The target is FliS from Eubacteriales, a flagellar secretion chaperone that holds flagellin before export.

Target sequence: MHCANPYNVYKQNSINMASKDSLLIMLVDATVRCTKIARKAIDDRNIPLAHKELTRVQDIYIELMATLNMDGGDFTKDLYKLYEFVKDKLYEANIKKDVAIIDEVMPIIEEIRNMWHEASKLVAAK

The starting design is a 63-residue minibinder: MSDEEEQDRLIDELHAEAEASGDPNSLRARLLRKYERMVRRRMSSPSFREVDRRVYGGDSARR

Backbone model:
């Protein structure tokens, strides 16, 4: 196989650049998408799907908590606690299959996702 | 370093740019305050205080 295929080099560079900022954005987008899927799954009585999607969202928040630098000041510490609150509420919603708990935290999930989108765009624009 | 450290990078860059501008009304400074207010508002709800008490022993008067 001949190396140095320009198309493959271009494709690989796009993947590498996307993995740094795109991973965070992909994760927070998934928090919104998967929570909405879980909410509908509860309404449809598709309990295995609701469990799968809520567990995925909880795992995303656990990852976001694990990668925050707790030496980063008051905002970072407050954000960590907010992530944990949402994770805990989604665990409760999953145990109870309670859409009201999902509805309580959905606006928070969306605000967190929107915050990271705004921050990412602003930093990229410089 | 892991890819998930992008949260810290983005926060640090916003702070650095807001500080370098010297303008407390720059877009970056206003957005940082917006995010801080959003997080603090959600942390002041009764539902949050209940979880905080259960997880951290209710030491919310801090401090």
């Amino acid at each position: 196989m001949h190396c140095a295929n320009p198309y493959n080099v271009y494709k690989q560079n796009s993947i590498n650049m996307a993995s740094k900022d795109s991973l965070l954005i992909m994760l927070v987008d998934a928090t919104v998408r998967c929570t909405k899927i879980a909410r509908k799954a509860i309404d449809d009585r598709n309990i295995p799907l609701a469990h799968k999607e809520l567990t995925r969202v909880q795992d995303i928040y656990i990852e976001l908590m694990a990668t925050l630098n707790m030496d980063g000041g008051d905002f970072t510490k407050d954000l960590y606690k907010l992530y944990e609150f949402v994770k805990d509420k989604l665990y409760e919603a999953n145990i109870k299959k309670d859409v009201a708990i999902i509805d309580e935290v959905m606006p928070i999930i969306e605000e967190i996702r929107n915050m990271w989108h705004e921050a990412s765009k602003l930093v990229a624009a410089k | 370093m892991s890819d998930e450290e992008e949260q810290d990078r983005l926060i640090d860059e916003l702070h650095a740019e807001a500080e370098a501008s010297g303008d407390p009304n720059s877009l970056r400074a206003r957005l940082l305050r917006k995010y801080e207010r959003m997080v603090r508002r959600r942390m002041s709800s009764p539902s949050f205080r209940e979880v905080d008490r259960r997880v951290y022993g209710g030491d919310s008067a801090r401090r």

The site is a broad, mostly helical surface. Binder helix 1 runs from target L24 and T67 across W116 to V123. Helix 2 covers target F75, L79, L82 and M115, a nonpolar patch bordered by acidic D78, E111 and E118. Helix 3 meets target F85 and its charged neighbours.

All structures and binding effects here are computed, and however reasonable they look, none has been measured. Each mutant is compared with the template, the best design so far.

## Mutant 1: R41->K

Binder R41, in helix 2, forms a salt bridge with target E111. With lysine, predicted affinity falls, and the template stays. K41 keeps the charge but has no lasting target contact, perhaps because its shorter side chain reaches E111 less easily.

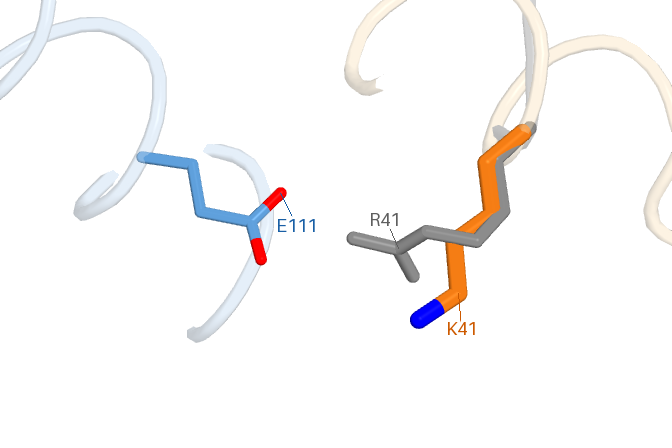
R41->K beside target E111, with the old side chain gray, the new one orange and the target's residues blue. Dashes in these pictures mark polar contacts in a single prediction; only those that persist from model to model count as bonds in the text.

## Mutant 2: Y35->N

Binder Y35, in helix 2, lies against target F75, M115 and E118 and hydrogen-bonds to E118. The swap is expected to hurt badly. The mutant cannot be placed reliably on the target, so its contacts are unknown. A small polar amide probably cannot cover the nonpolar surface under the ring.

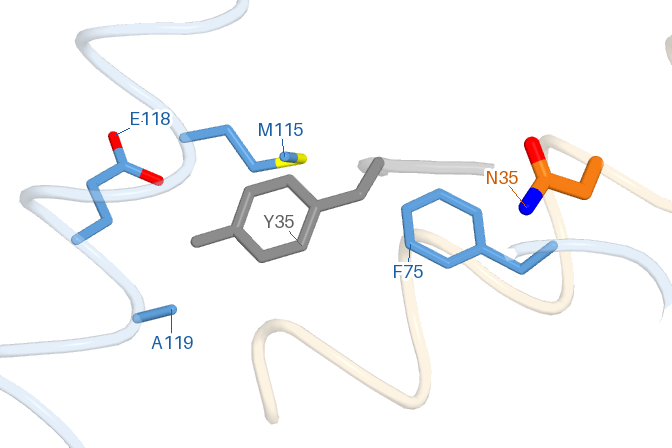
Y35->N laid onto the earlier design's pose, with target F75, M115, E118 and A119.

## Mutant 3: R42->K

Binder R42, in helix 2, touches target L82 and I108 and pairs with E111. Predicted affinity falls sharply. No trustworthy bound arrangement emerges, which suggests that positive charge alone does not satisfy this position.

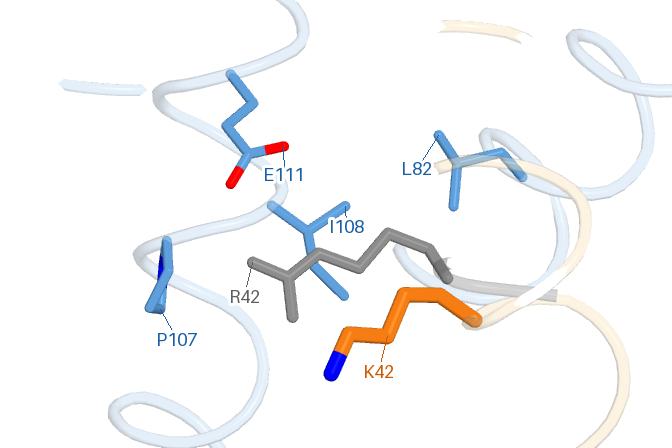
R42->K with target L82, P107, I108 and E111.

## Mutant 4: E4->K and Y35->F

Binder E4, in the opening loop, touches target L23 and T67, while Y35 meets target F75, M115 and E118. The mutant is about level by the score and is not kept.

K4 retains T67. F35 gives up E118 but rests against target F75, L79, M115 and W116. Set beside Y35->N, this suggests that the ring matters more than the hydroxyl, although the paired swaps could offset each other.

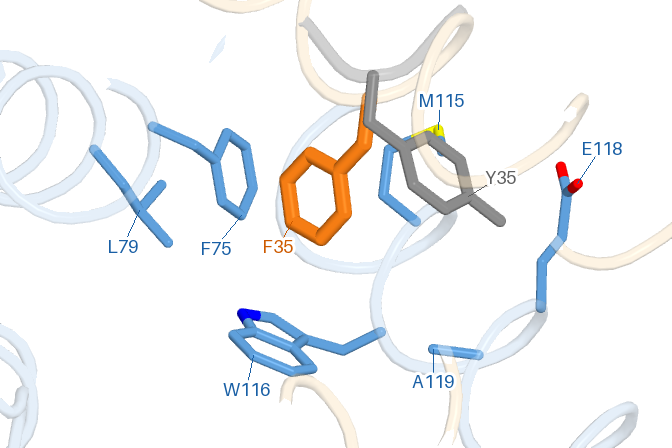
Y35->F with target F75, L79, M115, W116 and E118.

## Mutant 5: E13->L and R54->P

Binder E13, in helix 1, touches target V123, and R54, in helix 3, forms a salt bridge with target D88. The mutant is far inferior by the score, and its placement is uncertain. Proline lacks the backbone NH that a helix uses for hydrogen bonding, so it is a plausible cause, but neither swap is tested alone.

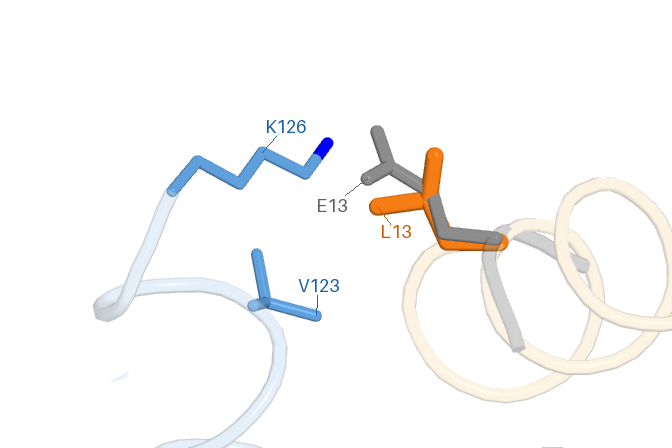
E13->L with target V123 and K126.

## Mutant 6: E4->H and R42->I

Binder E4 sits by target L23 and T67, and R42 spans target L82, I108 and E111. Predicted affinity is about unchanged, so the template stays.

H4 touches T67 and hydrogen-bonds to it through its own backbone. I42 loses the salt bridge, keeps L82 and I108, and adds target F85. Branched nonpolar packing may make up for the lost arginine where flexible lysine does not, though H4 could also be compensating.

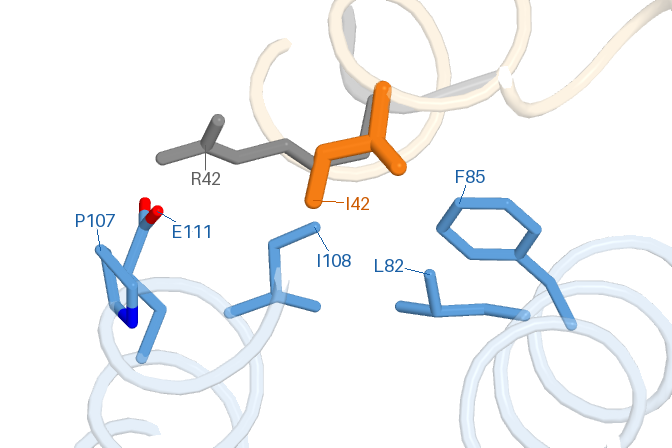
R42->I with target L82, F85, I108 and E111.

## Mutant 7: L14->V

Binder L14, in helix 1, nestles among target A119, L122 and V123. Valine brings a large fall in predicted affinity and leaves no dependable model of the complex. It is shorter than leucine and less suited to a helix, and either property could be responsible.

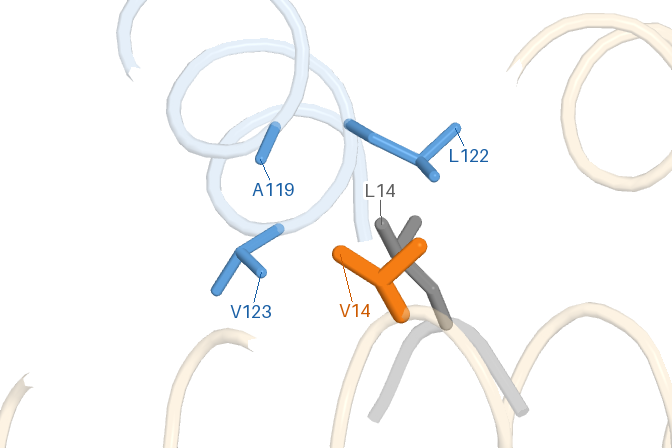
L14->V with target A119, L122 and V123.

## Mutant 8: V51->W

Binder V51, in helix 3, touches target F85 and D88. Predicted affinity rises, and this mutant becomes the template.

W51 keeps both neighbours, extends to target E84 and hydrogen-bonds to D88, while binder R54 loses its salt bridge to D88. The indole likely suits this mixed surface by offering both a broad face and an NH donor.

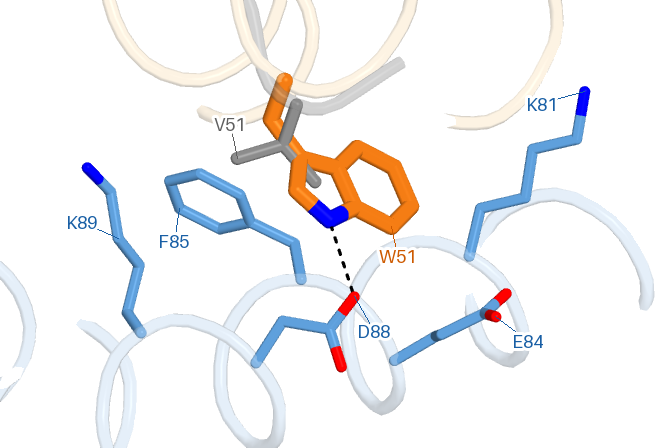
V51->W with target K81, E84, F85, D88 and K89.

## Mutant 9: Y56->N

Binder Y56, in helix 3, lies along target K81 and E84 and hydrogen-bonds to E84. The swap is expected to make little difference and is not carried forward. N56 has no persistent target contact, so the tyrosine's interactions appear dispensable.

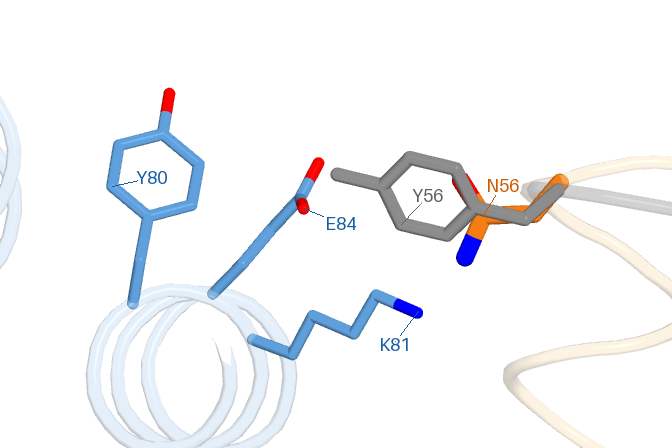
Y56->N with target Y80, K81 and E84.

## Mutant 10: E6->L and F48->I

In this template, binder E6 in helix 1 touches target K20 and sits near the like charge of D21. Binder F48, in helix 3, rests on target K81 and F85. Together the swaps are expected to hurt greatly, and no reliable binding mode is found. Losing the ring against F85 is a possible cause, but its effect cannot be separated from that of L6.

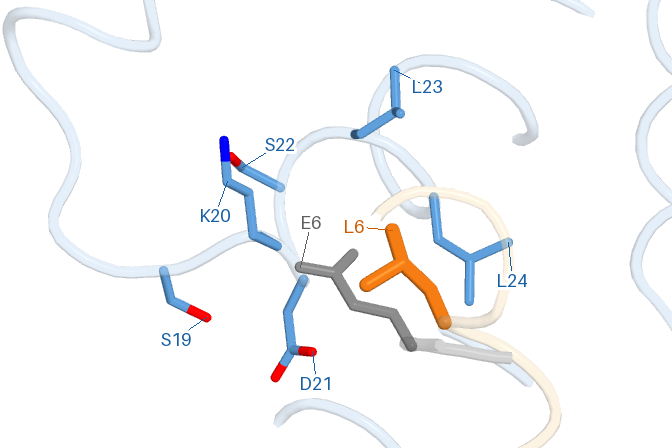
E6->L with target K20, D21, S22 and L24.

## Mutant 11: S60->R

Binder S60, in helix 4, hydrogen-bonds to target K81. Predicted affinity holds roughly steady, and the template stays. R60 finds no regular partner, while binder D52 pairs with K81 and binder F48 reaches target L82. These gains may balance the lost bond, or that bond may matter little.

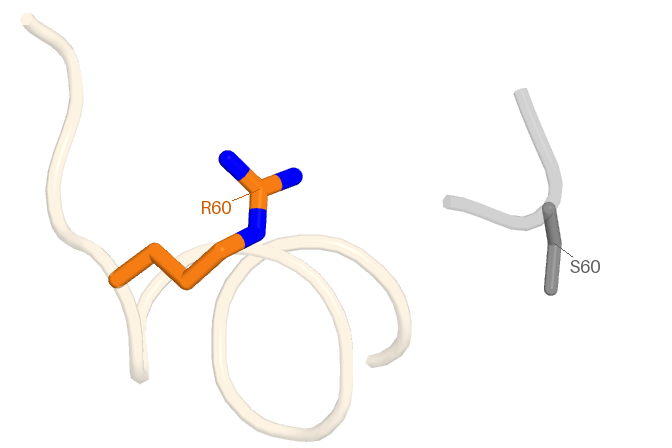
S60->R with the old binder laid onto the new pose and no target residue close enough to draw.

## Mutant 12: S47->Y

Binder S47, in helix 3, hydrogen-bonds to target K89 and E104. The mutant is inferior by the score. Y47 leans on target F85, K89 and E104, but the hydrogen bonds are gone. Serine probably holds its hydroxyl at a distance that the much longer tyrosine overshoots.

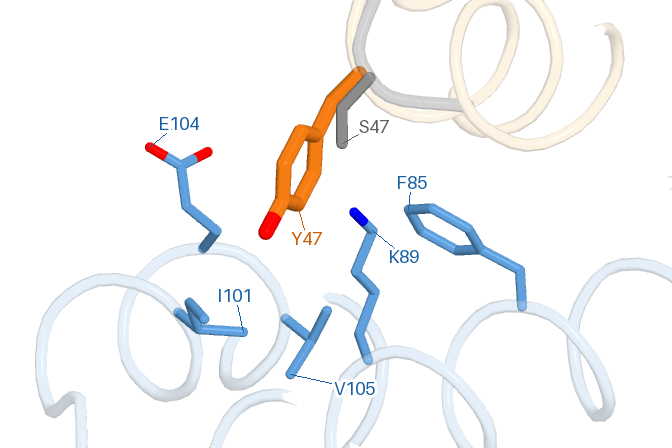
S47->Y with target F85, K89, I101, E104 and V105.

## Mutant 13: W51->N

Binder W51 covers target E84, F85 and D88 and hydrogen-bonds to D88. Predicted affinity falls with asparagine, so tryptophan stays. N51 still bonds to D88, but its packing shrinks to F85. The hydrogen bond alone therefore seems insufficient to explain tryptophan's advantage.

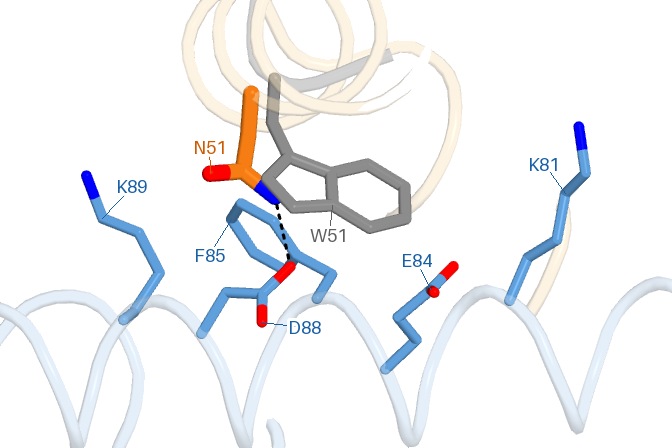
W51->N with target K81, E84, F85, D88 and K89.

## Mutant 14: E5->S

Binder E5, in the opening loop, has no consistent contact with the target. The swap is expected to help, and S5 joins W51 in the template.

S5 tucks against target T67 and hydrogen-bonds to its backbone, while binder E6 gains a hydrogen bond to target S22. A short polar side chain may let this end of the binder settle closer to the surface.

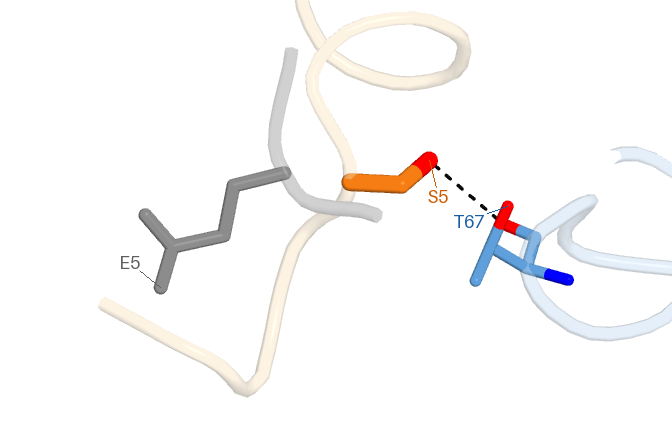
E5->S with target T67.

## Mutant 15: W51->Y

Binder W51 again lies across target E84, F85 and D88, bonded to D88. Tyrosine is inferior by the score and is not kept.

Y51 touches the same residues, but its hydrogen bond goes to E84, and binder Y56 loses its packing there. Taken with valine and asparagine, this suggests that the position favors broad coverage combined with a bond to D88.

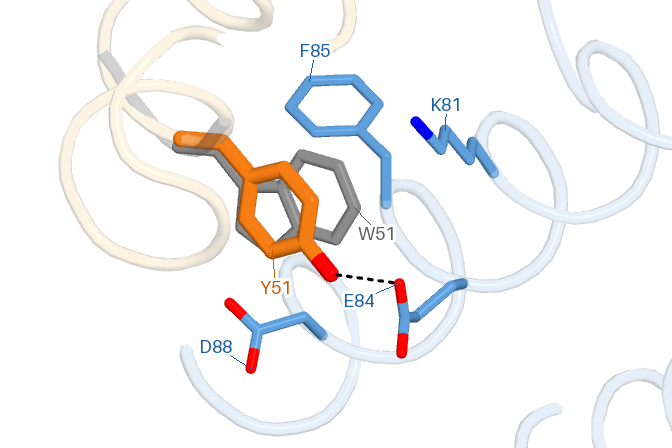
W51->Y with target K81, E84, F85 and D88.

## Mutant 16: Q7->Y

Binder Q7, in helix 1, fits among target L24, L64, L68, Y83 and W116. It hydrogen-bonds to T67, Y83 and the backbone of L64. Predicted affinity falls steeply.

Y7 touches only L24, and binder E6 loses its hold on target S22 and L24. The pocket probably needs glutamine's slim shape and its ability to both donate and accept hydrogen bonds, leaving little room for a rigid ring.

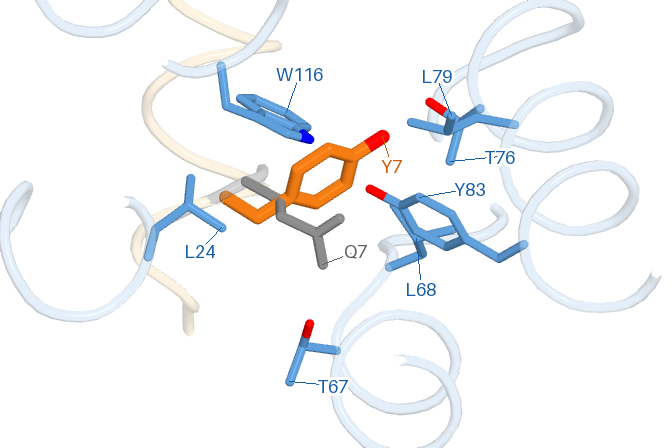
Q7->Y with target L24, T67, L68, Y83 and W116.

## Mutant 17: H15->R and R28->Y

Binder H15, in helix 1, has no stable target contact, and R28, in helix 2, touches target L122. The mutant is superior by the score, and both swaps enter the template.

R15 only grazes target F75, and Y28 stays on L122. Binder Y35 gains hydrogen bonds to the backbone of target M115 and A119 while losing its packing against E118. The helices may seat a little differently, but the contacts of the swapped residues do not explain the gain, and neither swap can take the credit alone.

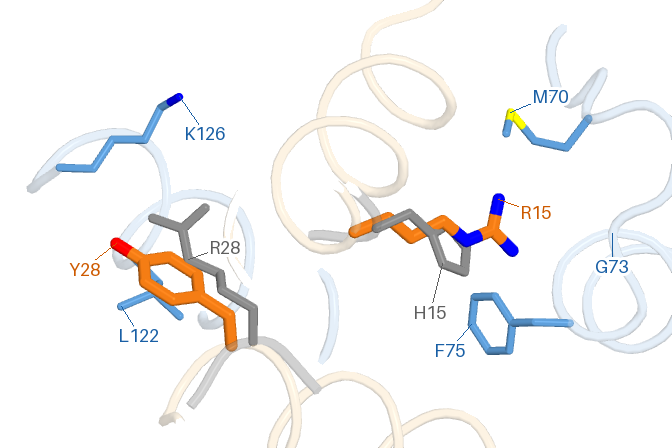
R28->Y and H15->R with target M70, G73, F75, L122 and K126.

## Mutant 18: V39->L

Binder V39, in helix 2, sits among target F75, D78, L79 and L82. Predicted affinity is essentially the same, so valine stays. L39 has the same neighbours, with small contact changes elsewhere. The patch seems to accept the extra bulk without rewarding it.

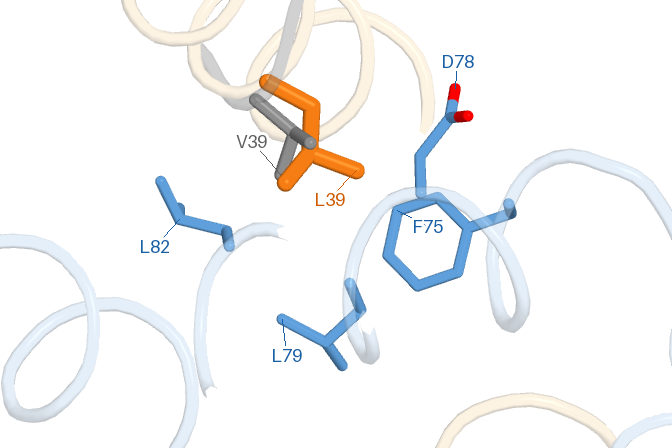
V39->L with target F75, D78, L79 and L82.

## Final design

The best design is mutant 17, which carries E5->S, H15->R, R28->Y and V51->W. It is far superior to the start by the score, and its interface is predicted with confidence.

Final sequence: MSDESEQDRLIDELRAEAEASGDPNSLYARLLRKYERMVRRRMSSPSFREWDRRVYGGDSARR

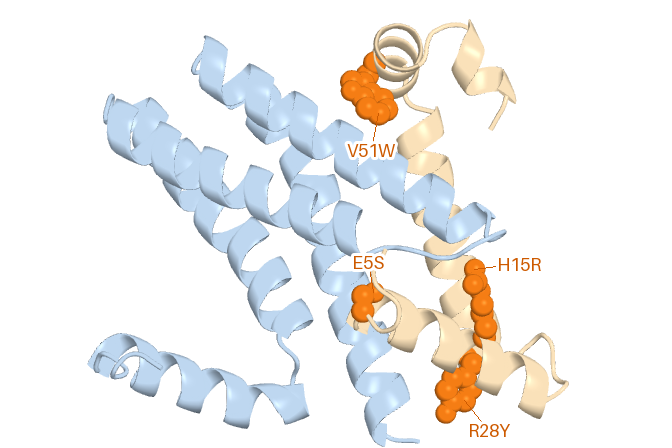
The whole final complex, with the target pale blue, the binder pale orange and the side chains that differ from the start as orange spheres.

## What the target wants

Around helix 1, the predictions favor a small hydrogen-bonding residue at binder position 5, beside target T67. They also favor glutamine at 7, in the pocket by target Y83 and W116, and leucine at 14, against target V123.

In helix 2, they favor an aromatic ring at binder position 35, over target F75 and M115, and valine or leucine at 39. Position 42 appears to need good packing against target L82 and I108, supplied by arginine or, alongside binder H4, by isoleucine. Arginine is preferred to lysine at 41, although its salt bridge is absent from the final model. Binder R15 and Y28 are supported only as a pair.

In helix 3, the predictions favor serine at binder position 47, bonding to target K89 and E104, and tryptophan at 51, covering target F85 and bonding to D88. Binder positions 56 and 60 look more tolerant.

The predictions argue against tyrosine at the binder's polar positions 7 and 47, against valine at 14 or asparagine at 35, and against smaller side chains at 51. They also warn against treating lysine as equivalent to arginine at 41 or 42. E13->L with R54->P and E6->L with F48->I are both strongly disfavored, with the responsible swap in each pair unresolved.